The target is a helicase from Endozoicomonas: MKFRMLLWILGQMMKRASKKSAAFQKTLKDQNLTFQLSSKDGVARHFVVKDEKVYPKSGTTSEPTFELSFSSAKKGFEILTAKKSQVAFMKGVQEKDIIASGDLSKIMWFQSMTAAMKR

The starting binder is a nanobody, numbered sequentially along its chain: DVQLVESGGGLVNPGGSLRLSCAASGRTVSDTIMGWFRQAPGKEREFVVAILPNGLTHDAVSLEGRFTISRDNAKNTVYLQINSLRPEDTAVYYCASPRDDDTDTDDIEDFFGYWGQGTLVTVSS

Here is the predicted structure of the unmutated complex.
Amino acid sequence: MKFRMLLWILGQMMKRASKKSAAFQKTLKDQNLTFQLSSKDGVARHFVVKDEKVYPKSGTTSEPTFELSFSSAKKGFEILTAKKSQVAFMKGVQEKDIIASGDLSKIMWFQSMTAAMKR
Amino acid sequence: DVQLVESGGGLVNPGGSLRLSCAASGRTVSDTIMGWFRQAPGKEREFVVAILPNGLTHDAVSLEGRFTISRDNAKNTVYLQINSLRPEDTAVYYCASPRDDDTDTDDIEDFFGYWGQGTLVTVSS
């Protein structure tokens, strides 16, 4: 419900920022990856990043570069929309509300990319 | 139950500015996605801008950043600041809040299920 809407909106925000935001465009330079945002109760979207563009896709993909899996759609919505996103993310990892898998070095990239959207 | 009441519409000159308000009840505006839409005479309702609980916003590309959404959590109210007004901005402006159910769609309007009655903005030509 709210998490599915959020993932769709985030995808549209990334697409627009790739065309209009210099800060966001910089984070996409030389990136070629697919990331997945999902919840254990069945919500998922994945995002292909290549050629300095973002391609949001519905559903899961096999072998994403990295995945953030939330314990529930409700938790995913709360963490990704928290005012203090870094704090909420770290707390979510500590409390096992977020399970990260794949190339975890890209988590830092993900955080810098989302921070660039907020500008 | 969810109620949204828009206000602040009126007649404005081109190049001017206007702030619309949306007073909400039955839903906390800081805990949900809130959106503004508009419907010009003879046209379909179109998306203007949305705000997420964390303050991130998403606006329609065609509006060139002239529309800014904000909120006052103490008053449970969402605002739409409209700048550099043009005659084509003449429309009824609607505040909207998401559906309660799980919607599987690629159209942003379909995620919204609670609508105010609208407030008219007229920009003189």

All structures and binding effects described here come from computation, not from measurement.

## Candidate 1: P98V

In summary, P98V is a predicted setback. In the starting binder, P98 of the CDR3 loop rests against target M5, whereas valine finds no lasting contact. Both side chains are small and nonpolar, so proline's rigid ring may be what holds this stretch against the target.

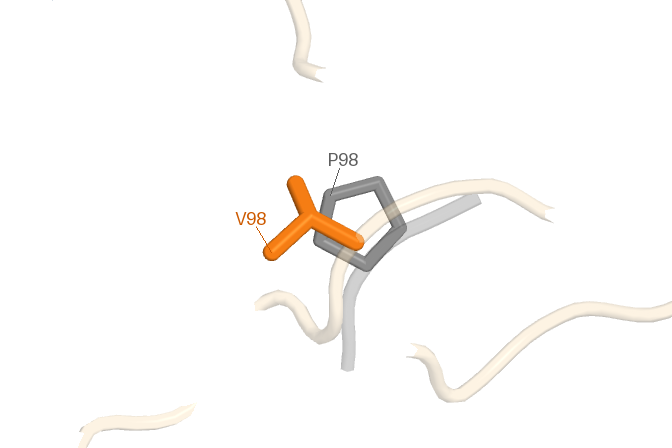
P98V is shown with the old side chain gray and the new one orange; target residues, blue in other close-ups, are too distant to appear. The close-ups each come from a single predicted structure, whose polar contacts are dashed; a bond that most other predictions lack is treated as absent in the text.

## Candidate 2: D102L and F112L

As for D102L with F112L, the binder ends up with far weaker predicted binding. In the parent sequence's CDR3, D102 forms a salt bridge with target R4 and a hydrogen bond to the target M1 backbone, while F112 lies against target M5. The variant cannot be placed reliably. Losing the charge is a plausible cause, but either replacement could contribute.

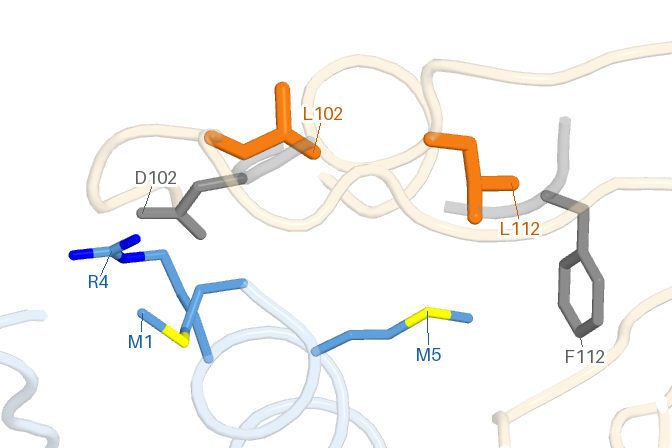
D102L and F112L are shown with target M1, R4 and M5.

## Candidate 3: D102F and D104Y

The computed binding call for D102F with D104Y is a large loss. Both CDR3 aspartates sit against target R4, and with aromatic rings in their place no dependable binding arrangement emerges. This positively charged spot probably prefers acidic partners to extra bulk.

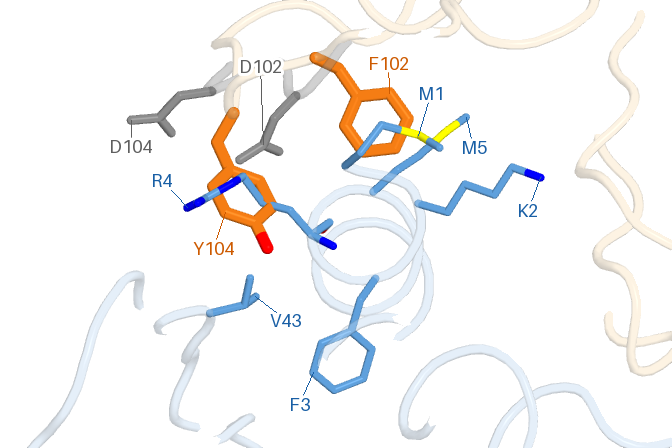
D102F and D104Y are overlaid on the parent's pose, near target M1, R4, M5 and V43.

## Candidate 4: I33E

Here's the takeaway for I33E: predicted binding improves. In CDR1, I33 touches the nonpolar target residues M5, I9 and F77. Glutamate instead lies along target M1, K2 and M5 and hydrogen-bonds to the K2 backbone.

The binder shifts, gaining a backbone hydrogen bond from its R99 to target K2 and losing the one between its N54 and target T81. The new hold near the target's N-terminus appears to outweigh that loss. This variant becomes the parent sequence.

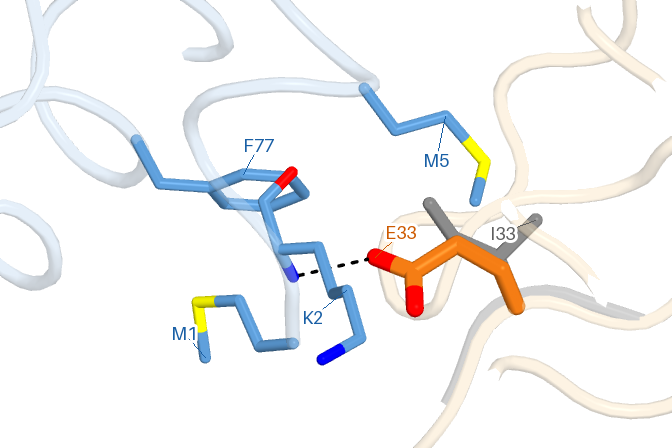
I33E is shown in the new pose with target M1, K2, M5 and F77.

## Candidate 5: D102N and D104L

The variant carrying D102N and D104L is predicted to bind much worse. In the current parent, D102 makes a salt bridge with target R4, and D104 pairs with target R4 and R45. The replacements remove both negative charges, and no trustworthy complex results. Asparagine keeps roughly the shape of aspartate, which hints that charge matters, although leucine may share the blame.

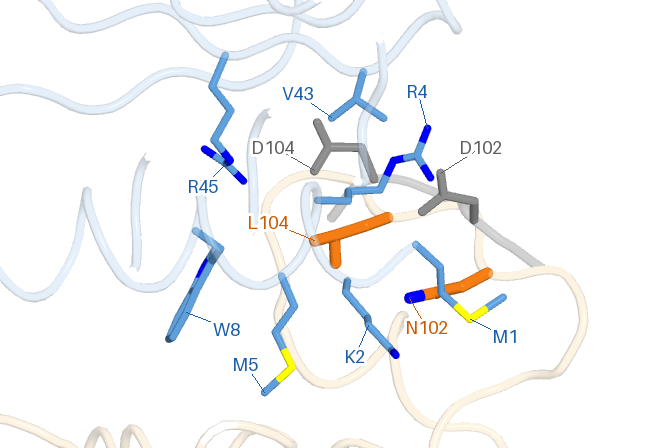
D102N and D104L are shown with target residues including R4, W8 and R45.

## Candidate 6: F111N

One would expect F111N, compared with the parent sequence, to bind far more weakly. The ring of F111 in CDR3 nestles against target R4, M5 and W8. Small, polar asparagine is probably unable to cover that surface, though the variant's placement is too uncertain to assign new contacts.

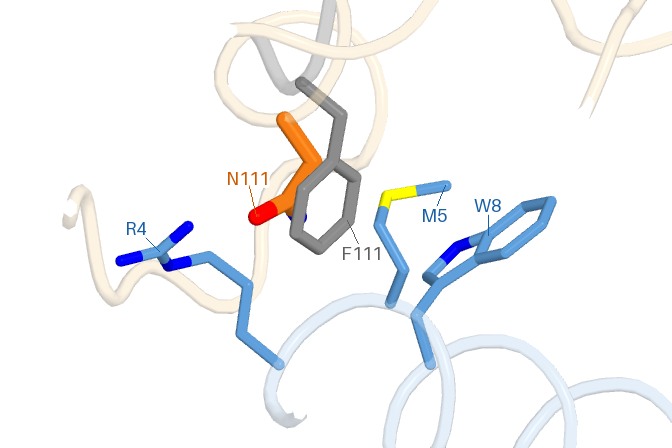
F111N is shown with target R4, M5 and W8.

## Candidate 7: L52R and P98F

Taken together, L52R and P98F are a major predicted setback. L52 in CDR2 contacts target I9, and P98 contacts target K2 and M5. The variant has no well-defined position on the target. A charge beside a hydrophobic patch and a bulky ring in place of proline could each be disruptive.

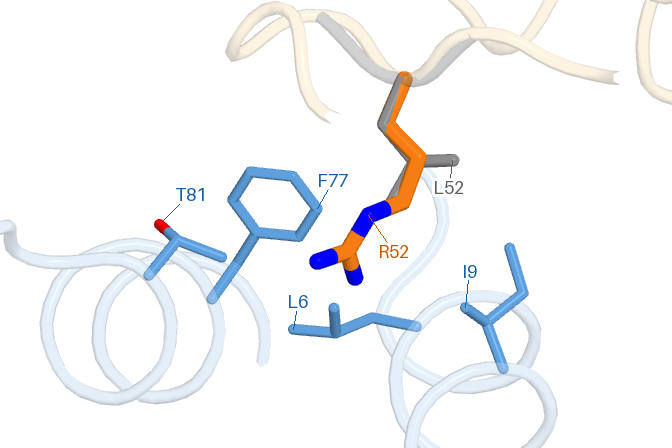
L52R is overlaid on the parent's pose beside target L6, I9, F77 and T81.

## Candidate 8: H58Y and R99G

With H58Y and R99G, the binder ends up binding better in the prediction. H58 in CDR2 touches target I9 and Q12; tyrosine keeps these and also reaches target W8, M13 and R16. In CDR3, glycine preserves the backbone hydrogen bond from position 99 to target K2, and binder D104 gains contacts with target S58 and G59.

The larger ring's broader coverage of the helix is an appealing explanation, but removing an arginine near target K2 could also help. Both replacements are carried forward.

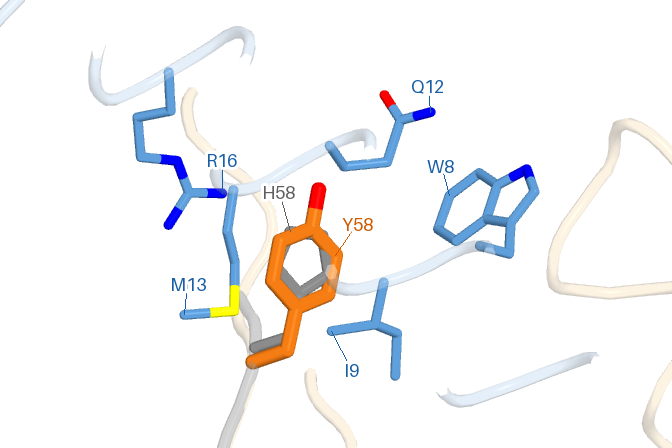
H58Y is shown with target W8, I9, Q12, M13 and R16.

## Candidate 9: L52Y

For L52Y, the predicted binding call is a heavy loss. Leucine sits against target I9 and F77. Tyrosine adds target M5 and L6, including a hydrogen bond to the L6 backbone. However, binder P53, N54 and Y58 lose touch with target F77, T81 and W8, respectively. The bigger side chain seems to gain its contacts at the expense of the rest of CDR2.

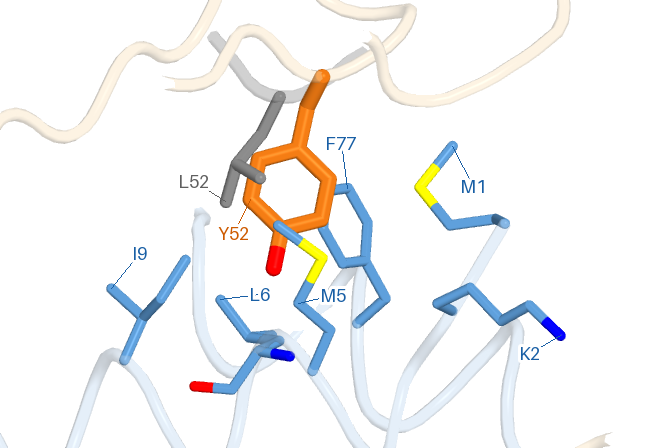
L52Y is shown with target residues including M5, L6, I9 and F77.

## Candidate 10: D31T and E33I

The takeaway for D31T with E33I is that modelled binding improves. In CDR1, D31 only grazes target M1, whereas T31 makes a backbone hydrogen bond to target K2. Position 33 returns to isoleucine, giving up its own bond to K2 and regaining target I9 and F77 alongside M5. Binder N54 also recovers its backbone bond with target T81.

The pair may work because it keeps a link to K2 while restoring the hydrophobic fit, though neither replacement is tested alone here. Both enter the parent sequence.

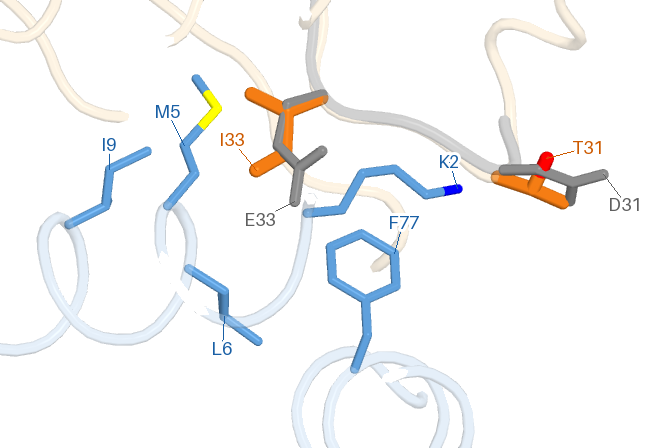
D31T and E33I are shown in the new pose with target K2, M5, L6, I9 and F77.

## Candidate 11: Y58F and F111L

The Y58F and F111L variant binds worse in the model. F58 touches the same target residues as tyrosine: I9, Q12, M13 and R16. L111 keeps target R4 and M5 but no longer reaches W8, and binder T31 loses its bond to target K2. New polar contacts elsewhere in CDR3 apparently do not compensate. The lost aromatic contact is a likely contributor, but the missing tyrosine hydroxyl cannot be excluded.

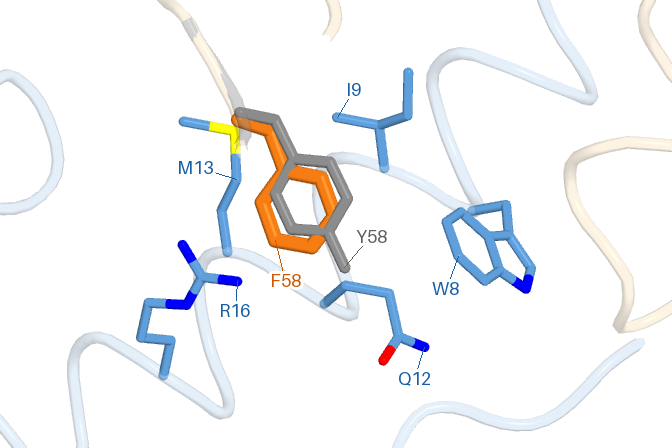
Y58F is shown with target W8, I9, Q12, M13 and R16.

## Candidate 12: T105L

One would expect T105L to bind much more weakly than its parent. Threonine and leucine at this CDR3 position both merely brush target W8, so direct contacts do not explain the drop. Hydrogen bonds from binder T31 to target K2 and from binder D104 to target S58 disappear, which may reflect a change in how the loops sit.

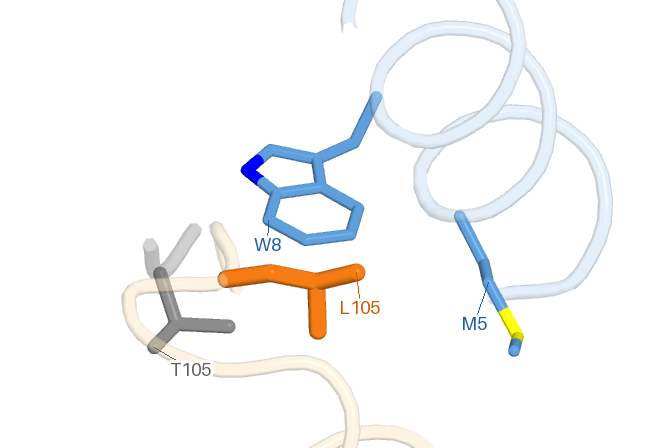
T105L is shown with target M5 and W8.

## Candidate 13: P53Y

In short, P53Y is a severe predicted setback. P53 in CDR2 fits against target F77 and T81, while tyrosine retains only F77. Binder I33 and L52 lose target I9 and L6, respectively, and the backbone bond between binder N54 and target T81 breaks. Despite new salt bridges from CDR3, the interface seems to depend on a compact residue here.

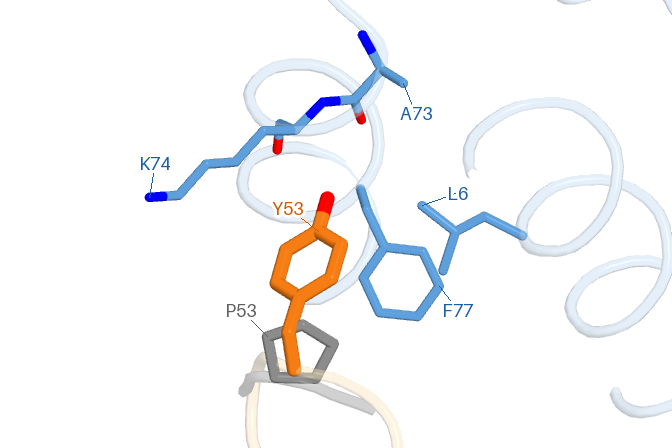
P53Y is shown in the new pose with target L6, A73, K74 and F77.

## Candidate 14: P53Y and P98I

As for P53Y combined with P98I, computed binding ends up far worse than the parent's. Y53 touches target K2 and F77 but loses T81, and I98 adds target M1 to proline's K2 and M5. Meanwhile, binder I33 leaves target I9 and F77. P98I does not rescue P53Y, plausibly because the hydrophobic fit remains disturbed.

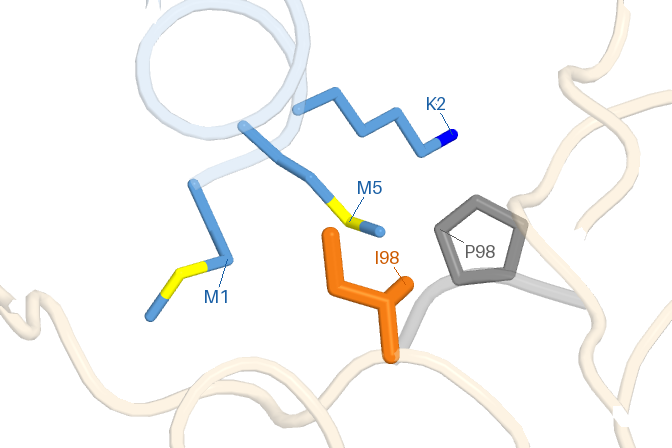
P98I is shown with target M1, K2 and M5.

## Candidate 15: N54T and T105V

The call for N54T with T105V is a large loss in predicted binding. N54 in CDR2 lies against target T81 and K83 and bonds to T81 backbone to backbone. Threonine still touches T81 but loses that bond and K83, perhaps because its branched side chain favors a different backbone shape. V105 only skims target W8 and R45, yet T105L has shown that this position can matter with little contact.

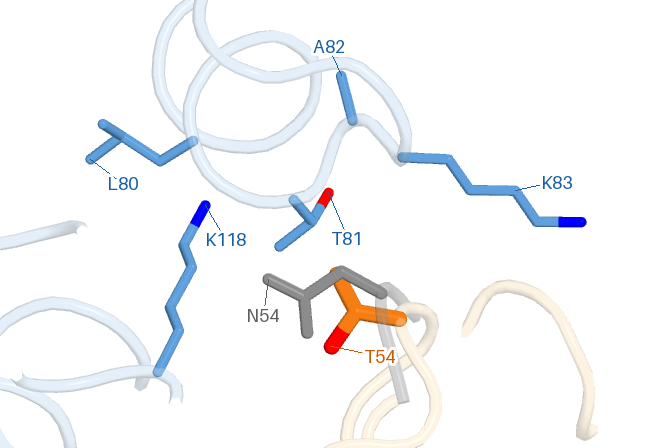
N54T is shown with target L80, T81, A82, K83 and K118.

## Candidate 16: D59F and D106Q

Here's the takeaway for D59F with D106Q: predicted binding holds about steady. F59 in CDR2 gives up aspartate's salt bridge with target R16 but keeps the backbone hydrogen bond to it. Position 106 in CDR3 stays at the fringe of target W8. This salt bridge thus appears dispensable, and the parent sequence is kept unchanged.

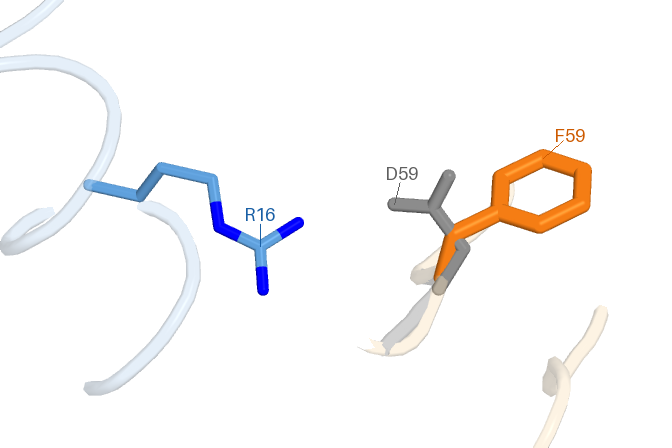
D59F is shown with target R16.

## Candidate 17: F111Q

The F111Q variant is predicted to bind worse. Glutamine stays against target R4 and M5 and adds a hydrogen bond to the M5 backbone, but loses target W8. Leucine loses that same contact, and asparagine also fares poorly, suggesting that this site needs the reach and flat face of a ring.

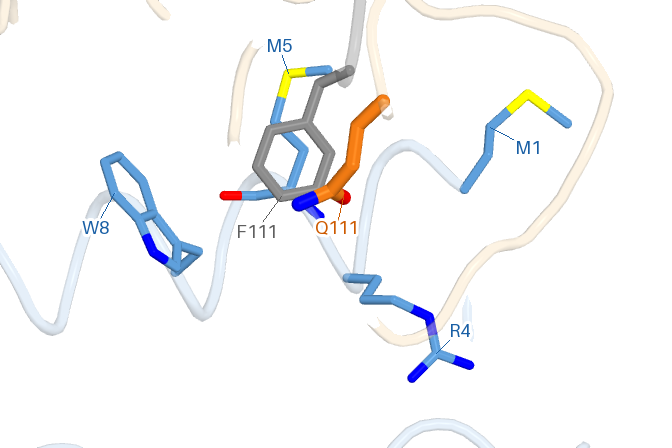
F111Q is shown with target M1, R4, M5 and W8.

## Candidate 18: D102I

Compared with the parent sequence, D102I is expected to bind far more weakly. Isoleucine still touches target M1 but loses both the contact and the salt bridge with target R4. Binder D104 pairs with R4 instead and releases target S58, which evidently does not make up the difference. This single replacement supports what the paired ones suggest: position 102 benefits from a negative charge.

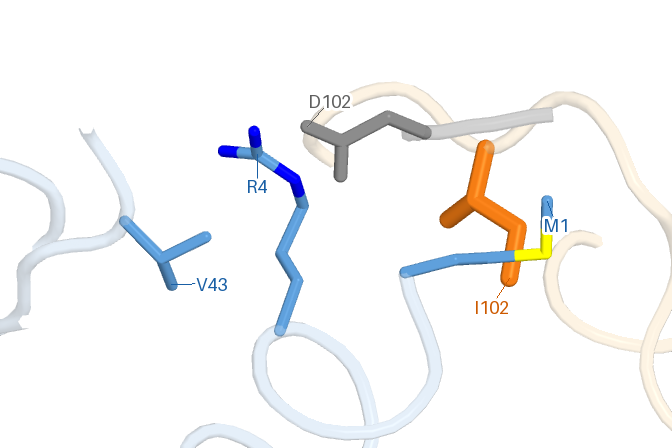
D102I is shown with target M1, R4 and V43.

## What the target favors

The best design is candidate 10, which differs from the start by D31T, H58Y and R99G and is predicted to bind far better, with a confidently modelled interface.

Its sequence is: DVQLVESGGGLVNPGGSLRLSCAASGRTVSTTIMGWFRQAPGKEREFVVAILPNGLTYDAVSLEGRFTISRDNAKNTVYLQINSLRPEDTAVYYCASPGDDDTDTDDIEDFFGYWGQGTLVTVSS

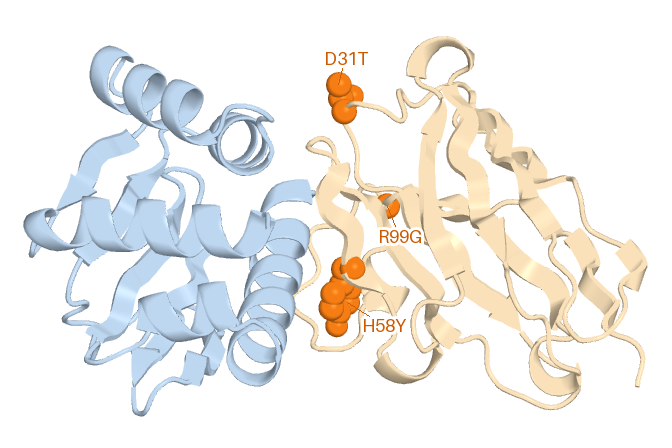
The final complex is shown with the target pale blue, the binder pale orange and the side chains that differ from the start as orange spheres.

The predictions favor a binder that covers the nonpolar face of the target's N-terminal helix. Binder I33, L52, I108 and F112 supply hydrophobic side chains around target M5, L6, W8 and I9. Phenylalanine is preferred at binder position 111, against target W8, and tyrosine at 58, introduced together with G99, extends along the helix to target R16. A hydrogen bond from CDR1 to target K2 accompanies gains with either E33 or the combination of T31 and I33, and that combination does better.

Around this core, the predictions favor aspartate at binder position 102 to meet target R4, proline at 98 against target M5, and compact P53 with N54 to hold CDR2 against target F77 and T81. Binder T105 is worth keeping despite its slight contact, while positions 59 and 106 appear more tolerant.

The changes to avoid, according to the predictions, are neutralizing binder D102, removing the ring at 111, enlarging 52 or 53, and replacing the prolines at 53 and 98. Extra contacts from a larger side chain seem to be of little use when its neighbors lose theirs.